Target, endoribonuclease YbeY from Betaproteobacteria: MINPLSVPNYSLEITLQFSSPTLQKKWAPKLPIRRVKKWVQSSLEGPAEFTLLFVGNAQSRKLNQTYRNQDHATNVLTFSLDLPSSKNPKTCADLIFCIPVINQEARAQKKDPIKHLTHLIIHGVLHAQGYDHENTKQASDGKPRNRYLKKTGY

Starting design, a 63-residue minibinder: MTDKEFEKVLENLIKILEKSENPDKFVVDFILSRAYKILYRYSGNKEKYEKLKELAEKFAKAE

The predicted pose of the binder on its target:
């Protein structure tokens, strides 16, 4: 049993990237790095490095088609950089968030888009660390599980 | 990571790029960025890093 008040404060590096200046101008002010790190830190089980890439429908669709042979945008794609024989068990992953899909999901669930995105960020971080959590009601049924590429053959 | 495992990662990335008839620039950039992060993290084969950079330049020009 883990006491949240005594959980170690693991080393965490986060890079935020946006696929266009338009997305960056609109969304970067809503995602200050200090707050994003706070959200992620509570979910860490060890040292970690994440790149959070925020994209539109076209970019999400292209990646989903390339890696999963599915020609549609999806809310989150996870690309692990960890290999089984890693000497340093630091979790490294790229998490790709499709802003338009996430907005659509938030609207359908009558939920604040930033709260929905925050939930998806935490869920993606947990998945990148090896947890297979059932989606909350806020996430699309089956989509997040099918969009994570933790077991890619790279 | 062994050099053999790293070579497989690079070979798979190259196959994806070569398989695409008209690879999209965003996808190419993402694939190469991911390969670069893996190389940097594991300090793999320097010659294969240079080959990856060369392929990136070719695909960026081919559009």
């Amino acid at each position: 049993m883990i006491n949240p008040l005594s959980v170690p404060n693991y080393s965490l590096e986060i890079t935020l990237q946006f696929s266009s200046p338009t997305l960056q101008k609109k969304w970067a002010p809503k995602l200050p790095i200090r707050r994003v790190k706070k959200w992620v830190q509570s979910s860490l089980e060890g040292p970690a490095e994440f790149t959070l890439l925020f994209v539109g429908n076209a970019q999400s669709r292209k990646l989903n088609q390339t890696y999963r042979n599915q020609d549609h945008a999806t809310n989150v794609l996870t690309f692990s950089l960890d290999l089984p024989s890693s000497k340093n068990p630091k979790t490294c992953a790229d998490l790709i968030f499709c802003i338009p899909v996430i907005n659509q999901e938030a609207r359908a669930q009558k939920k604040d888009p930033i709260k929905h995105l925050t939930h998806l960020i935490i869920h993606g971080v947990l998945h990148a660390q090896g947890y297979d959590h059932e989606n909350t009601k806020q996430a699309s049924d089956g989509k997040p599980r099918n969009r994570y590429l933790k077991k890619t053959g790279y | 990571m062994t050099d053999k495992e790293f070579e497989k990662v690079l070979e798979n990335l190259i196959k994806i790029l070569e398989k695409s008839e008209n690879p999209d620039k965003f996808v190419v950039d993402f694939i190469l960025s991911r390969a670069y992060k893996i190389l940097y993290r594991y300090s793999g084969n320097k010659e294969k890093y240079e080959k990856l950079k060369e392929l990136a330049e070719k695909f960026a020009k081919a559009e």

The site on YbeY ran from a helix bearing Lys62, Leu63, Thr66 and Tyr67, across strands presenting Leu53, Phe79, Asp94 and Ile96, to a loop around Leu81 and Ser85. The binder laid its second helix along this surface, while its first helix reached target Ser85 and Tyr154. All structures and binding effects described here were computed, not measured. Each trial mutated the best design so far, called the template, and was compared with it.

Trial 1 combined E5D, F26R and F30I and was predicted to bind far more weakly. In the template, binder Phe30 sat against target Leu53, Leu63, Tyr67, Phe79 and Ile96, with binder Phe26 beside it on target Gln59 and Leu63. The variant could not be placed reliably. Shrinking one side chain and giving the other a charge probably spoiled this hydrophobic fit, though binder Glu5, hydrogen-bonded to target Ser85, changed too.

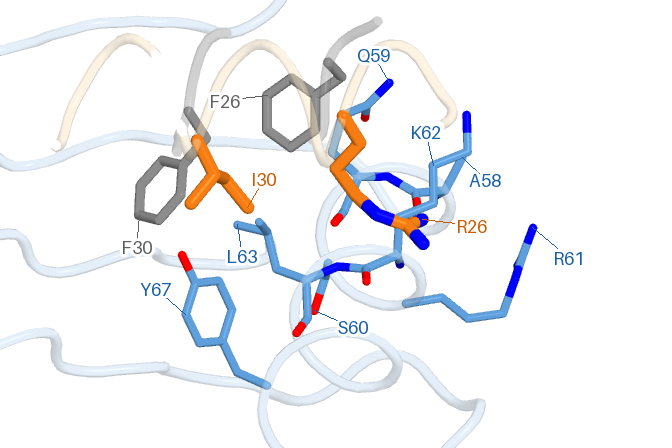
F30I and F26R are overlaid on the template's pose near target Gln59, Leu63 and Tyr67, with old side chains gray, new ones orange and target residues blue. The close-ups each come from a single predicted structure, whose polar contacts are dashed; a bond that most other predictions lack is treated as absent in the text.

Trial 2, V9A, left predicted binding about the same. Binder Val9, in the first helix, had touched target Tyr154, whereas alanine kept no consistent contact. Some contacts from the second helix also disappeared, without evident cost. Valine was retained.

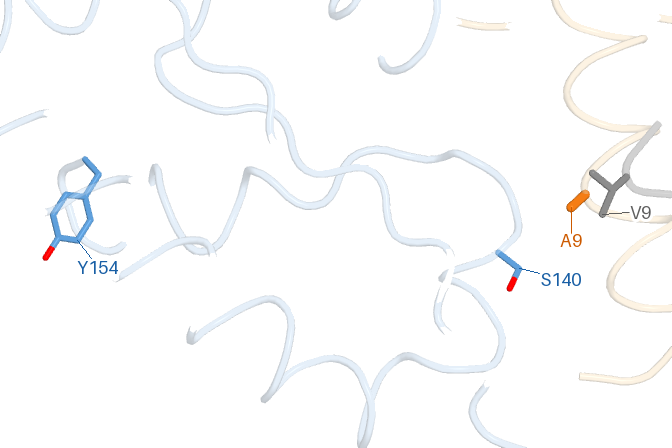
V9A is shown with target Ser140 and Tyr154.

Trial 3, V27L, was level with the template by the score. Either side chain in the second helix lay against target Lys62 and Thr66. Binder Phe26 picked up target Val55, while binder Asp24 lost its salt bridge to target Lys62, changes that may have offset each other. The mutation was not kept.

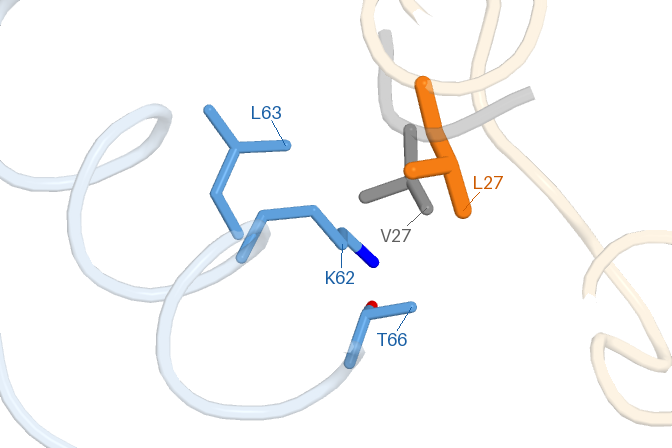
V27L is shown with target Lys62, Leu63 and Thr66.

Trial 4 made M1Q, F26M and F30L, and underperformed greatly in silico. No dependable binding mode emerged. Binder Met1 had only grazed target Leu83 and Ser85, so suspicion fell on the two phenylalanine mutations. Methionine and leucine remain hydrophobic, but may have lacked the broad, flat surface needed to cover the patch around target Leu63.

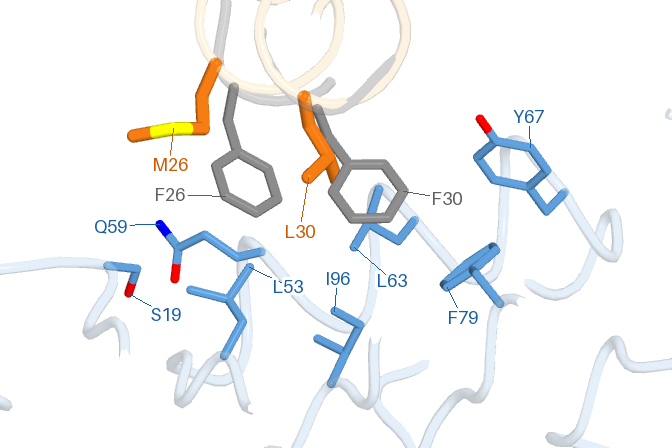
F30L and F26M are overlaid on the template's pose near target Leu53, Leu63, Phe79 and Ile96.

Trial 5, with E5S, L13R and D24N, gave a predicted loss. The original residues had supplied, in order, a hydrogen bond to target Ser85, packing against target Tyr154 and a salt bridge to target Lys62. The variant's position was uncertain. Putting a charge at a nonpolar contact was one plausible cost, but the three effects could not be separated.

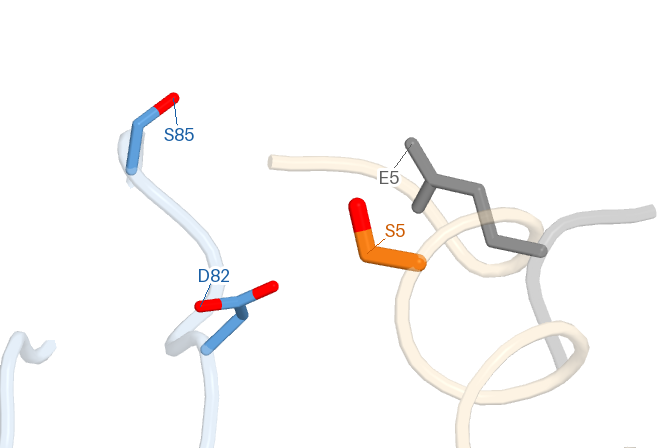
E5S is shown with target Asp82 and Ser85.

Trial 6 paired E5D with K61A and made no appreciable difference to predicted binding. The shorter binder Asp5 lost the hydrogen bond to target Ser85, and binder position 61, in the third helix, had no lasting target contact either way. Binder Arg41 switched its salt bridge from target Asp82 to Glu49. The template stayed unchanged.

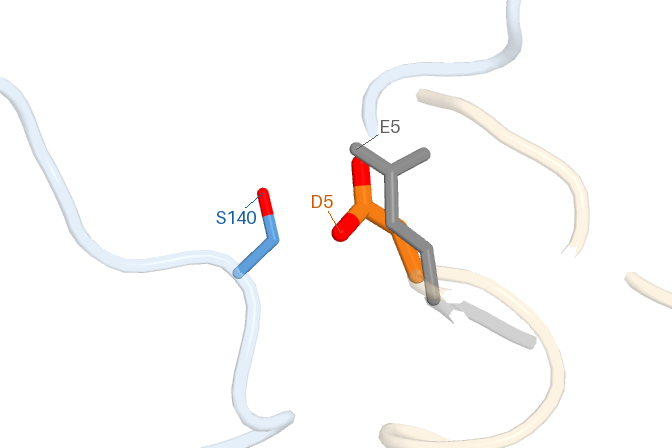
E5D is shown near target Ser140, with the old binder overlaid on the new pose.

Trial 7, D24R, was expected to hurt binding severely. Binder Asp24, in the loop before the second helix, had paired with target Lys62, and the arginine variant found no convincing placement. Since that salt bridge had vanished harmlessly in trial 3, a bulky positive side chain facing the lysine seemed a likelier cause than the missing bridge alone.

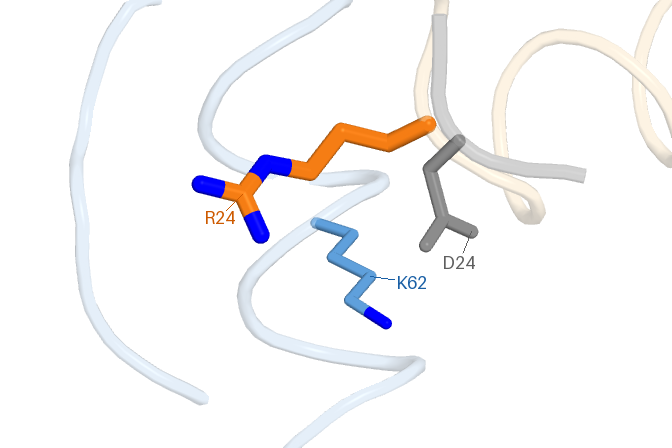
D24R is overlaid on the template's pose beside target Lys62.

Trial 8 joined F26M, F30L and K37Q and was far inferior by the score. Binder Lys37 had hydrogen-bonded to target Thr51, touched Leu81 and formed a salt bridge with Asp94, which neutral glutamine cannot make. The modelled complex was unreliable, and because both phenylalanine mutations had already accompanied a large loss, the effect of K37Q remained unknown.

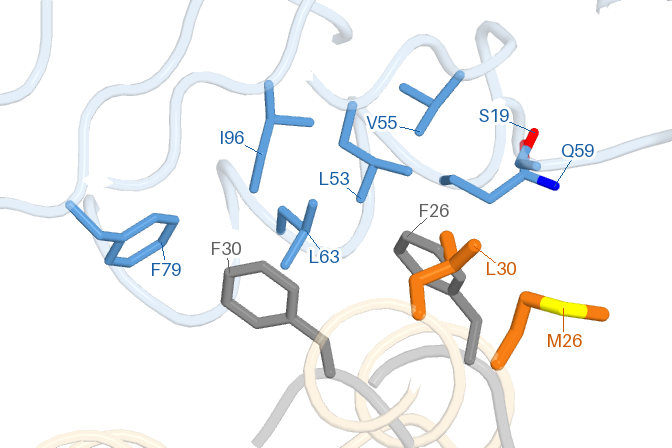
F30L and F26M are shown with target Leu53, Val55, Leu63, Phe79 and Ile96.

Trial 9, R34V with R41L, produced a large predicted loss. In the second helix, binder Arg34 had lain against target Phe79, Leu81 and Tyr154 and hydrogen-bonded to the Ser80 backbone. Binder Arg41 had engaged target Asp82, Cys92 and the Lys90 backbone. No trustworthy pose remained. Valine may have been too short for the first site, and leucine could not supply the polar interactions of the second.

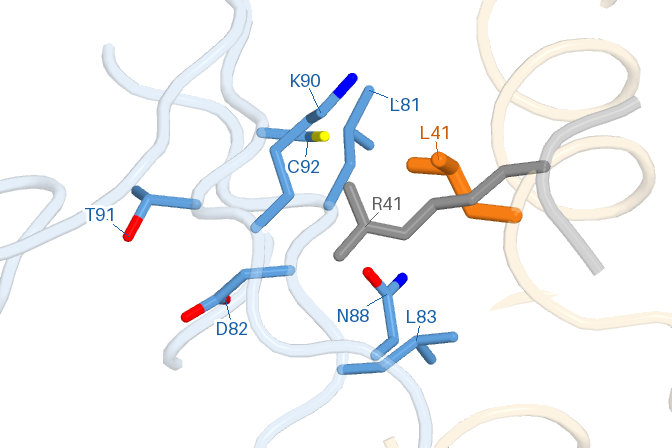
R41L is shown with target Asp82, Lys90 and Cys92.

Trial 10 introduced M1Y, V27N and F30L and was predicted to bind much more weakly. The new contacts could not be established. Polar asparagine replaced a valine that had rested on target Lys62 and Thr66, and the ring of binder Phe30 was again absent from the hydrophobic patch. The recurring losses pointed to that ring, although it was never mutated alone.

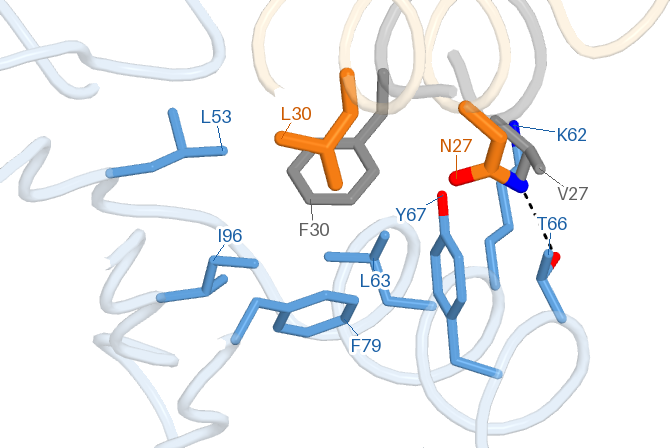
F30L and V27N are shown with target Lys62, Leu63, Thr66, Tyr67 and Phe79.

Trial 11 combined M1S, R34L and R41K and outperformed the template in silico. Binder Leu34 gave up the backbone hydrogen bond but lay against target Phe79, Asp94 and Tyr154, suggesting that nonpolar bulk sufficed there. Binder Lys41 preserved arginine's interactions with target Asp82, Lys90 and Cys92 and added Asn88. Binder Ser1 only brushed the target, although nearby Thr2 and Glu5 gained contacts with target Ser86 and Leu83, respectively. No single mutation could be credited, and all three entered the template.

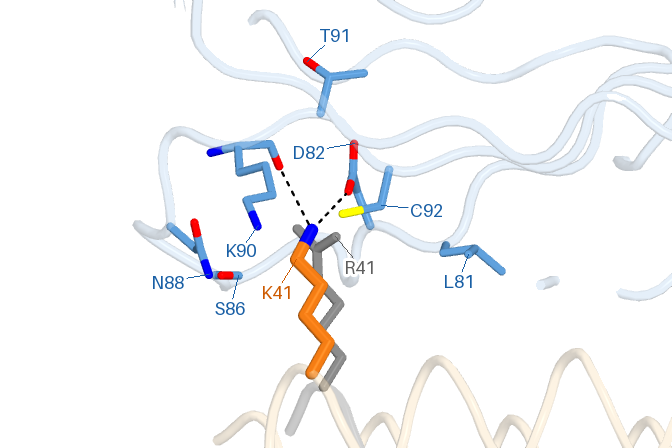
R41K is shown with target Asp82, Asn88, Lys90 and Cys92.

Trial 12, V27I with A35G, was inferior by the score. Binder Ile27 kept target Lys62 but traded Thr66 for Leu63, and binder Lys41 lost target Asn88. Binder position 35 made no regular target contact, so any cost from glycine may have come from loosening the second helix.

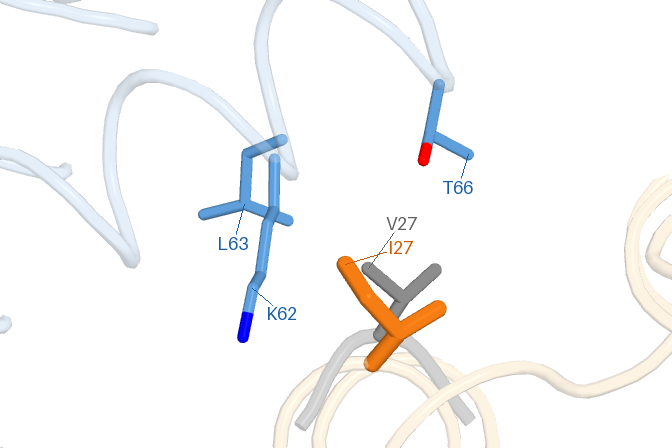
V27I is shown with target Lys62, Leu63 and Thr66.

Trial 13, T2V with I38L, was predicted to bind more tightly. Binder Val2 reached target Ser85 as well as Ser86. Binder Leu38 touched only target Leu81, where isoleucine had also met Leu83 and Tyr154. Meanwhile, binder Tyr42 gained a hydrogen bond to the target Leu81 backbone, and binder Ile16 reached target Thr66. The pair may have seated the binder better against the loop, and both were carried forward.

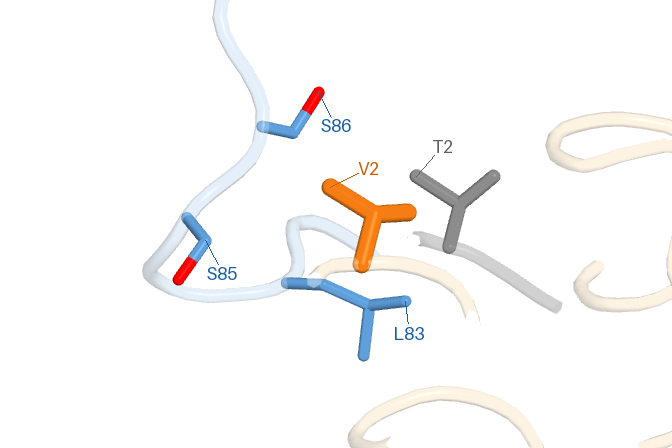
T2V is shown with target Leu83, Ser85 and Ser86.

Trial 14 made L38V and Y42K, and underperformed by a wide margin in silico. The shorter binder Val38 no longer reached target Leu81. Binder Lys42 still touched target Leu83, but lacked tyrosine's contact with Ser86 and its hydrogen bonds to the Leu81 and Leu83 backbone. Binder Val2 also lost its contacts, suggesting a broadly weakened hold on this loop.

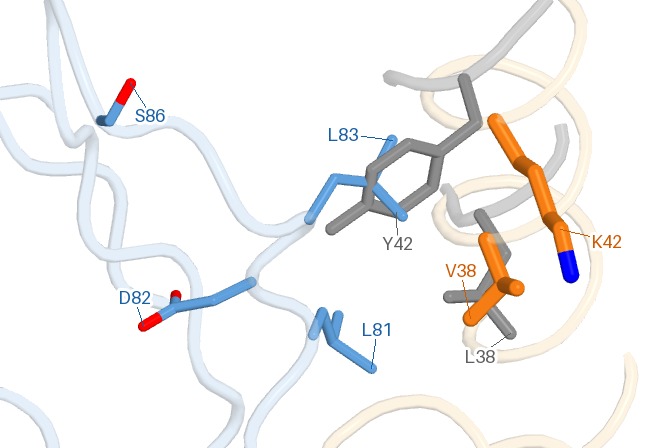
Y42K and L38V are shown with target Leu81, Asp82, Leu83 and Ser86.

Trial 15, I16E with L38M, was expected to hurt binding. In the first helix, binder Glu16 kept target Thr66 but lost Tyr67, and binder Leu13 also parted from that tyrosine. Binder Met38 added target Leu83 to its Leu81 contact. A carboxylate beside the aromatic ring may have cost more than methionine offered, though neither mutation was tested alone.

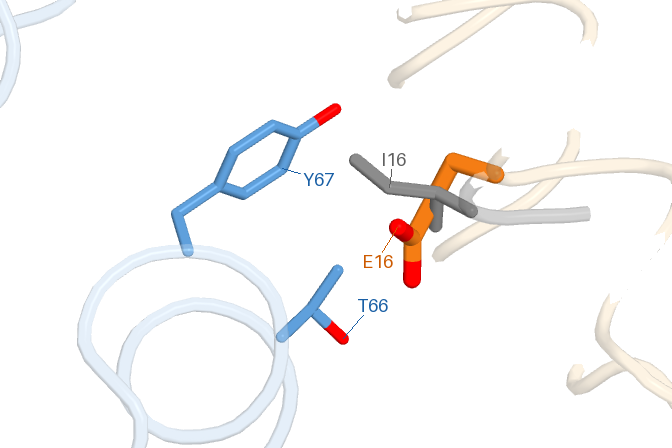
I16E is shown with target Thr66 and Tyr67.

Trial 16, E5D alone, was superior by the score and was adopted. Binder Asp5 kept hydrogen bonds to the side chain and backbone of target Ser85, and still rested on Leu83 and Pro84, though no longer on Ser85. No new contact explained the gain. The same mutation had been part of a neutral pair in trial 6, but the template now engaged this loop more closely, perhaps favoring a shorter, less flexible acid.

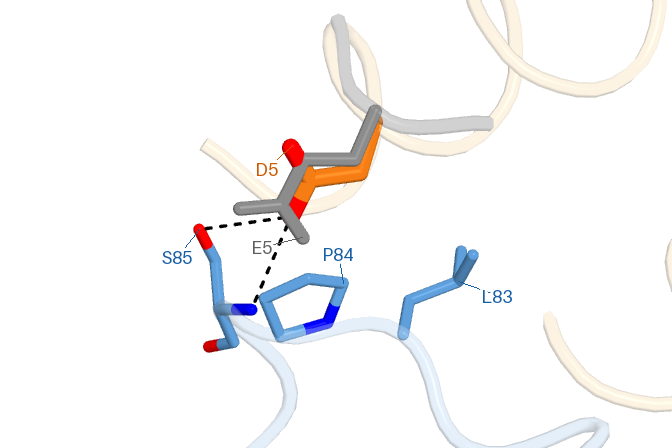
E5D is shown with target Leu83, Pro84 and Ser85.

Trial 17 repeated V9A on this template and performed about equally in silico. This time alanine preserved the contact with target Tyr154, so valine's extra methyl groups appeared to add little. The mutation was not carried forward.

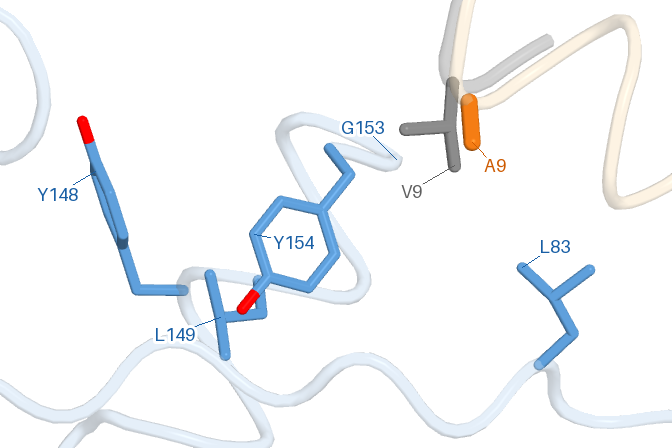
V9A is shown with target Leu83, Tyr148, Leu149 and Tyr154.

Trial 18 brought together D24G, F26M and V27A, for a large predicted loss. In the template, binder Asp24 had formed a salt bridge with target Lys62, binder Phe26 had covered target Leu53, Gln59 and Leu63, and binder Val27 had met target Lys62 and Thr66. Where the variant sat was unclear. Removing a charge, a ring and nonpolar bulk together probably undermined this end of the interface, even with binder Phe30 intact, but no one mutation could be blamed.

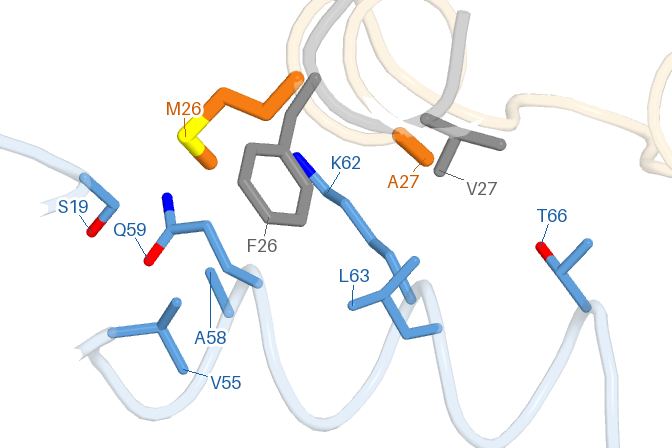
F26M and V27A are overlaid on the template's pose near target Gln59, Lys62, Leu63 and Thr66.

Trial 19 combined V9A, I16T and Y40K, with neither a clear predicted gain nor a loss. Binder Ala9 only skimmed target Leu83 and Tyr154, and binder position 40 stayed off the interface. Binder Thr16, branched like isoleucine, still met target Tyr67, although binder Phe30 lost that contact. The template was retained.

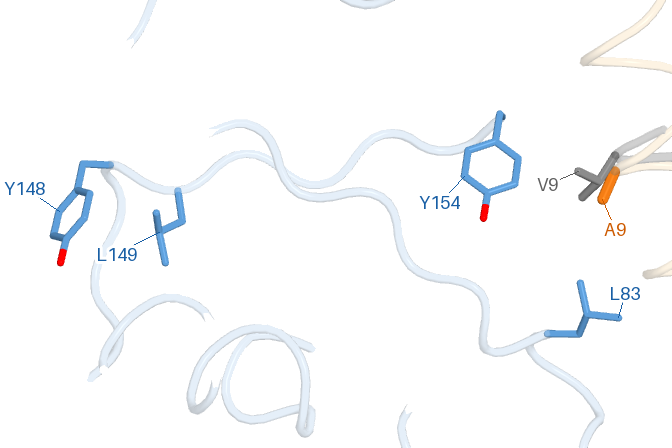
V9A is shown near target Leu83, Tyr148, Leu149 and Tyr154.

The best design came from trial 16 and carried M1S, T2V, E5D, R34L, I38L and R41K. It was predicted to bind far more tightly than the start, with a confidently modelled interface.

Final design: SVDKDFEKVLENLIKILEKSENPDKFVVDFILSLAYKLLYKYSGNKEKYEKLKELAEKFAKAE

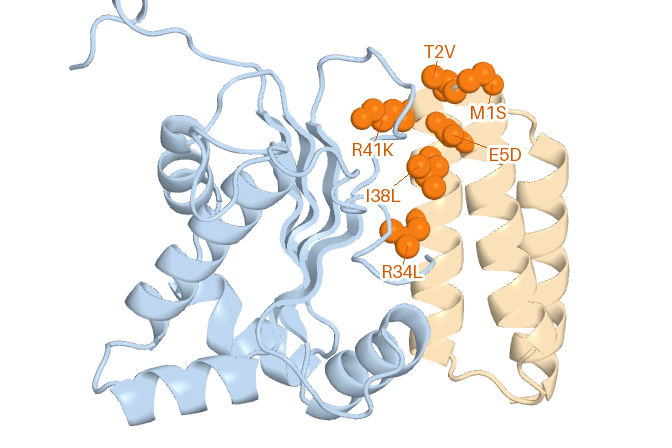
The whole final complex is shown with the target pale blue, the binder pale orange and side chains that differ from the start as orange spheres.

The predictions favored a second helix with aromatic Phe26 and Phe30 over the target's hydrophobic patch around Leu53, Leu63 and Phe79, followed by leucines at binder positions 34 and 38 against target Phe79 and Leu81. Binder Lys37 and Lys41 matched target Asp94 and Asp82, and binder Tyr42 hydrogen-bonded to the target loop's backbone. That loop was also held by binder Val2 and Asp5. At the other end, binder Asp24 faced target Lys62, and valine or leucine suited binder position 27. Binder position 9 tolerated alanine, and position 16 threonine.

The clearest thing to avoid was arginine at binder position 24. The predictions also disfavored designs that replaced the binder's interface phenylalanines or Tyr42, shortened positions 34 or 38 to valine, removed the positive charge at 41, put charges at 13 or 16, or placed glycine in the second helix, although those lessons all rested on combined mutations.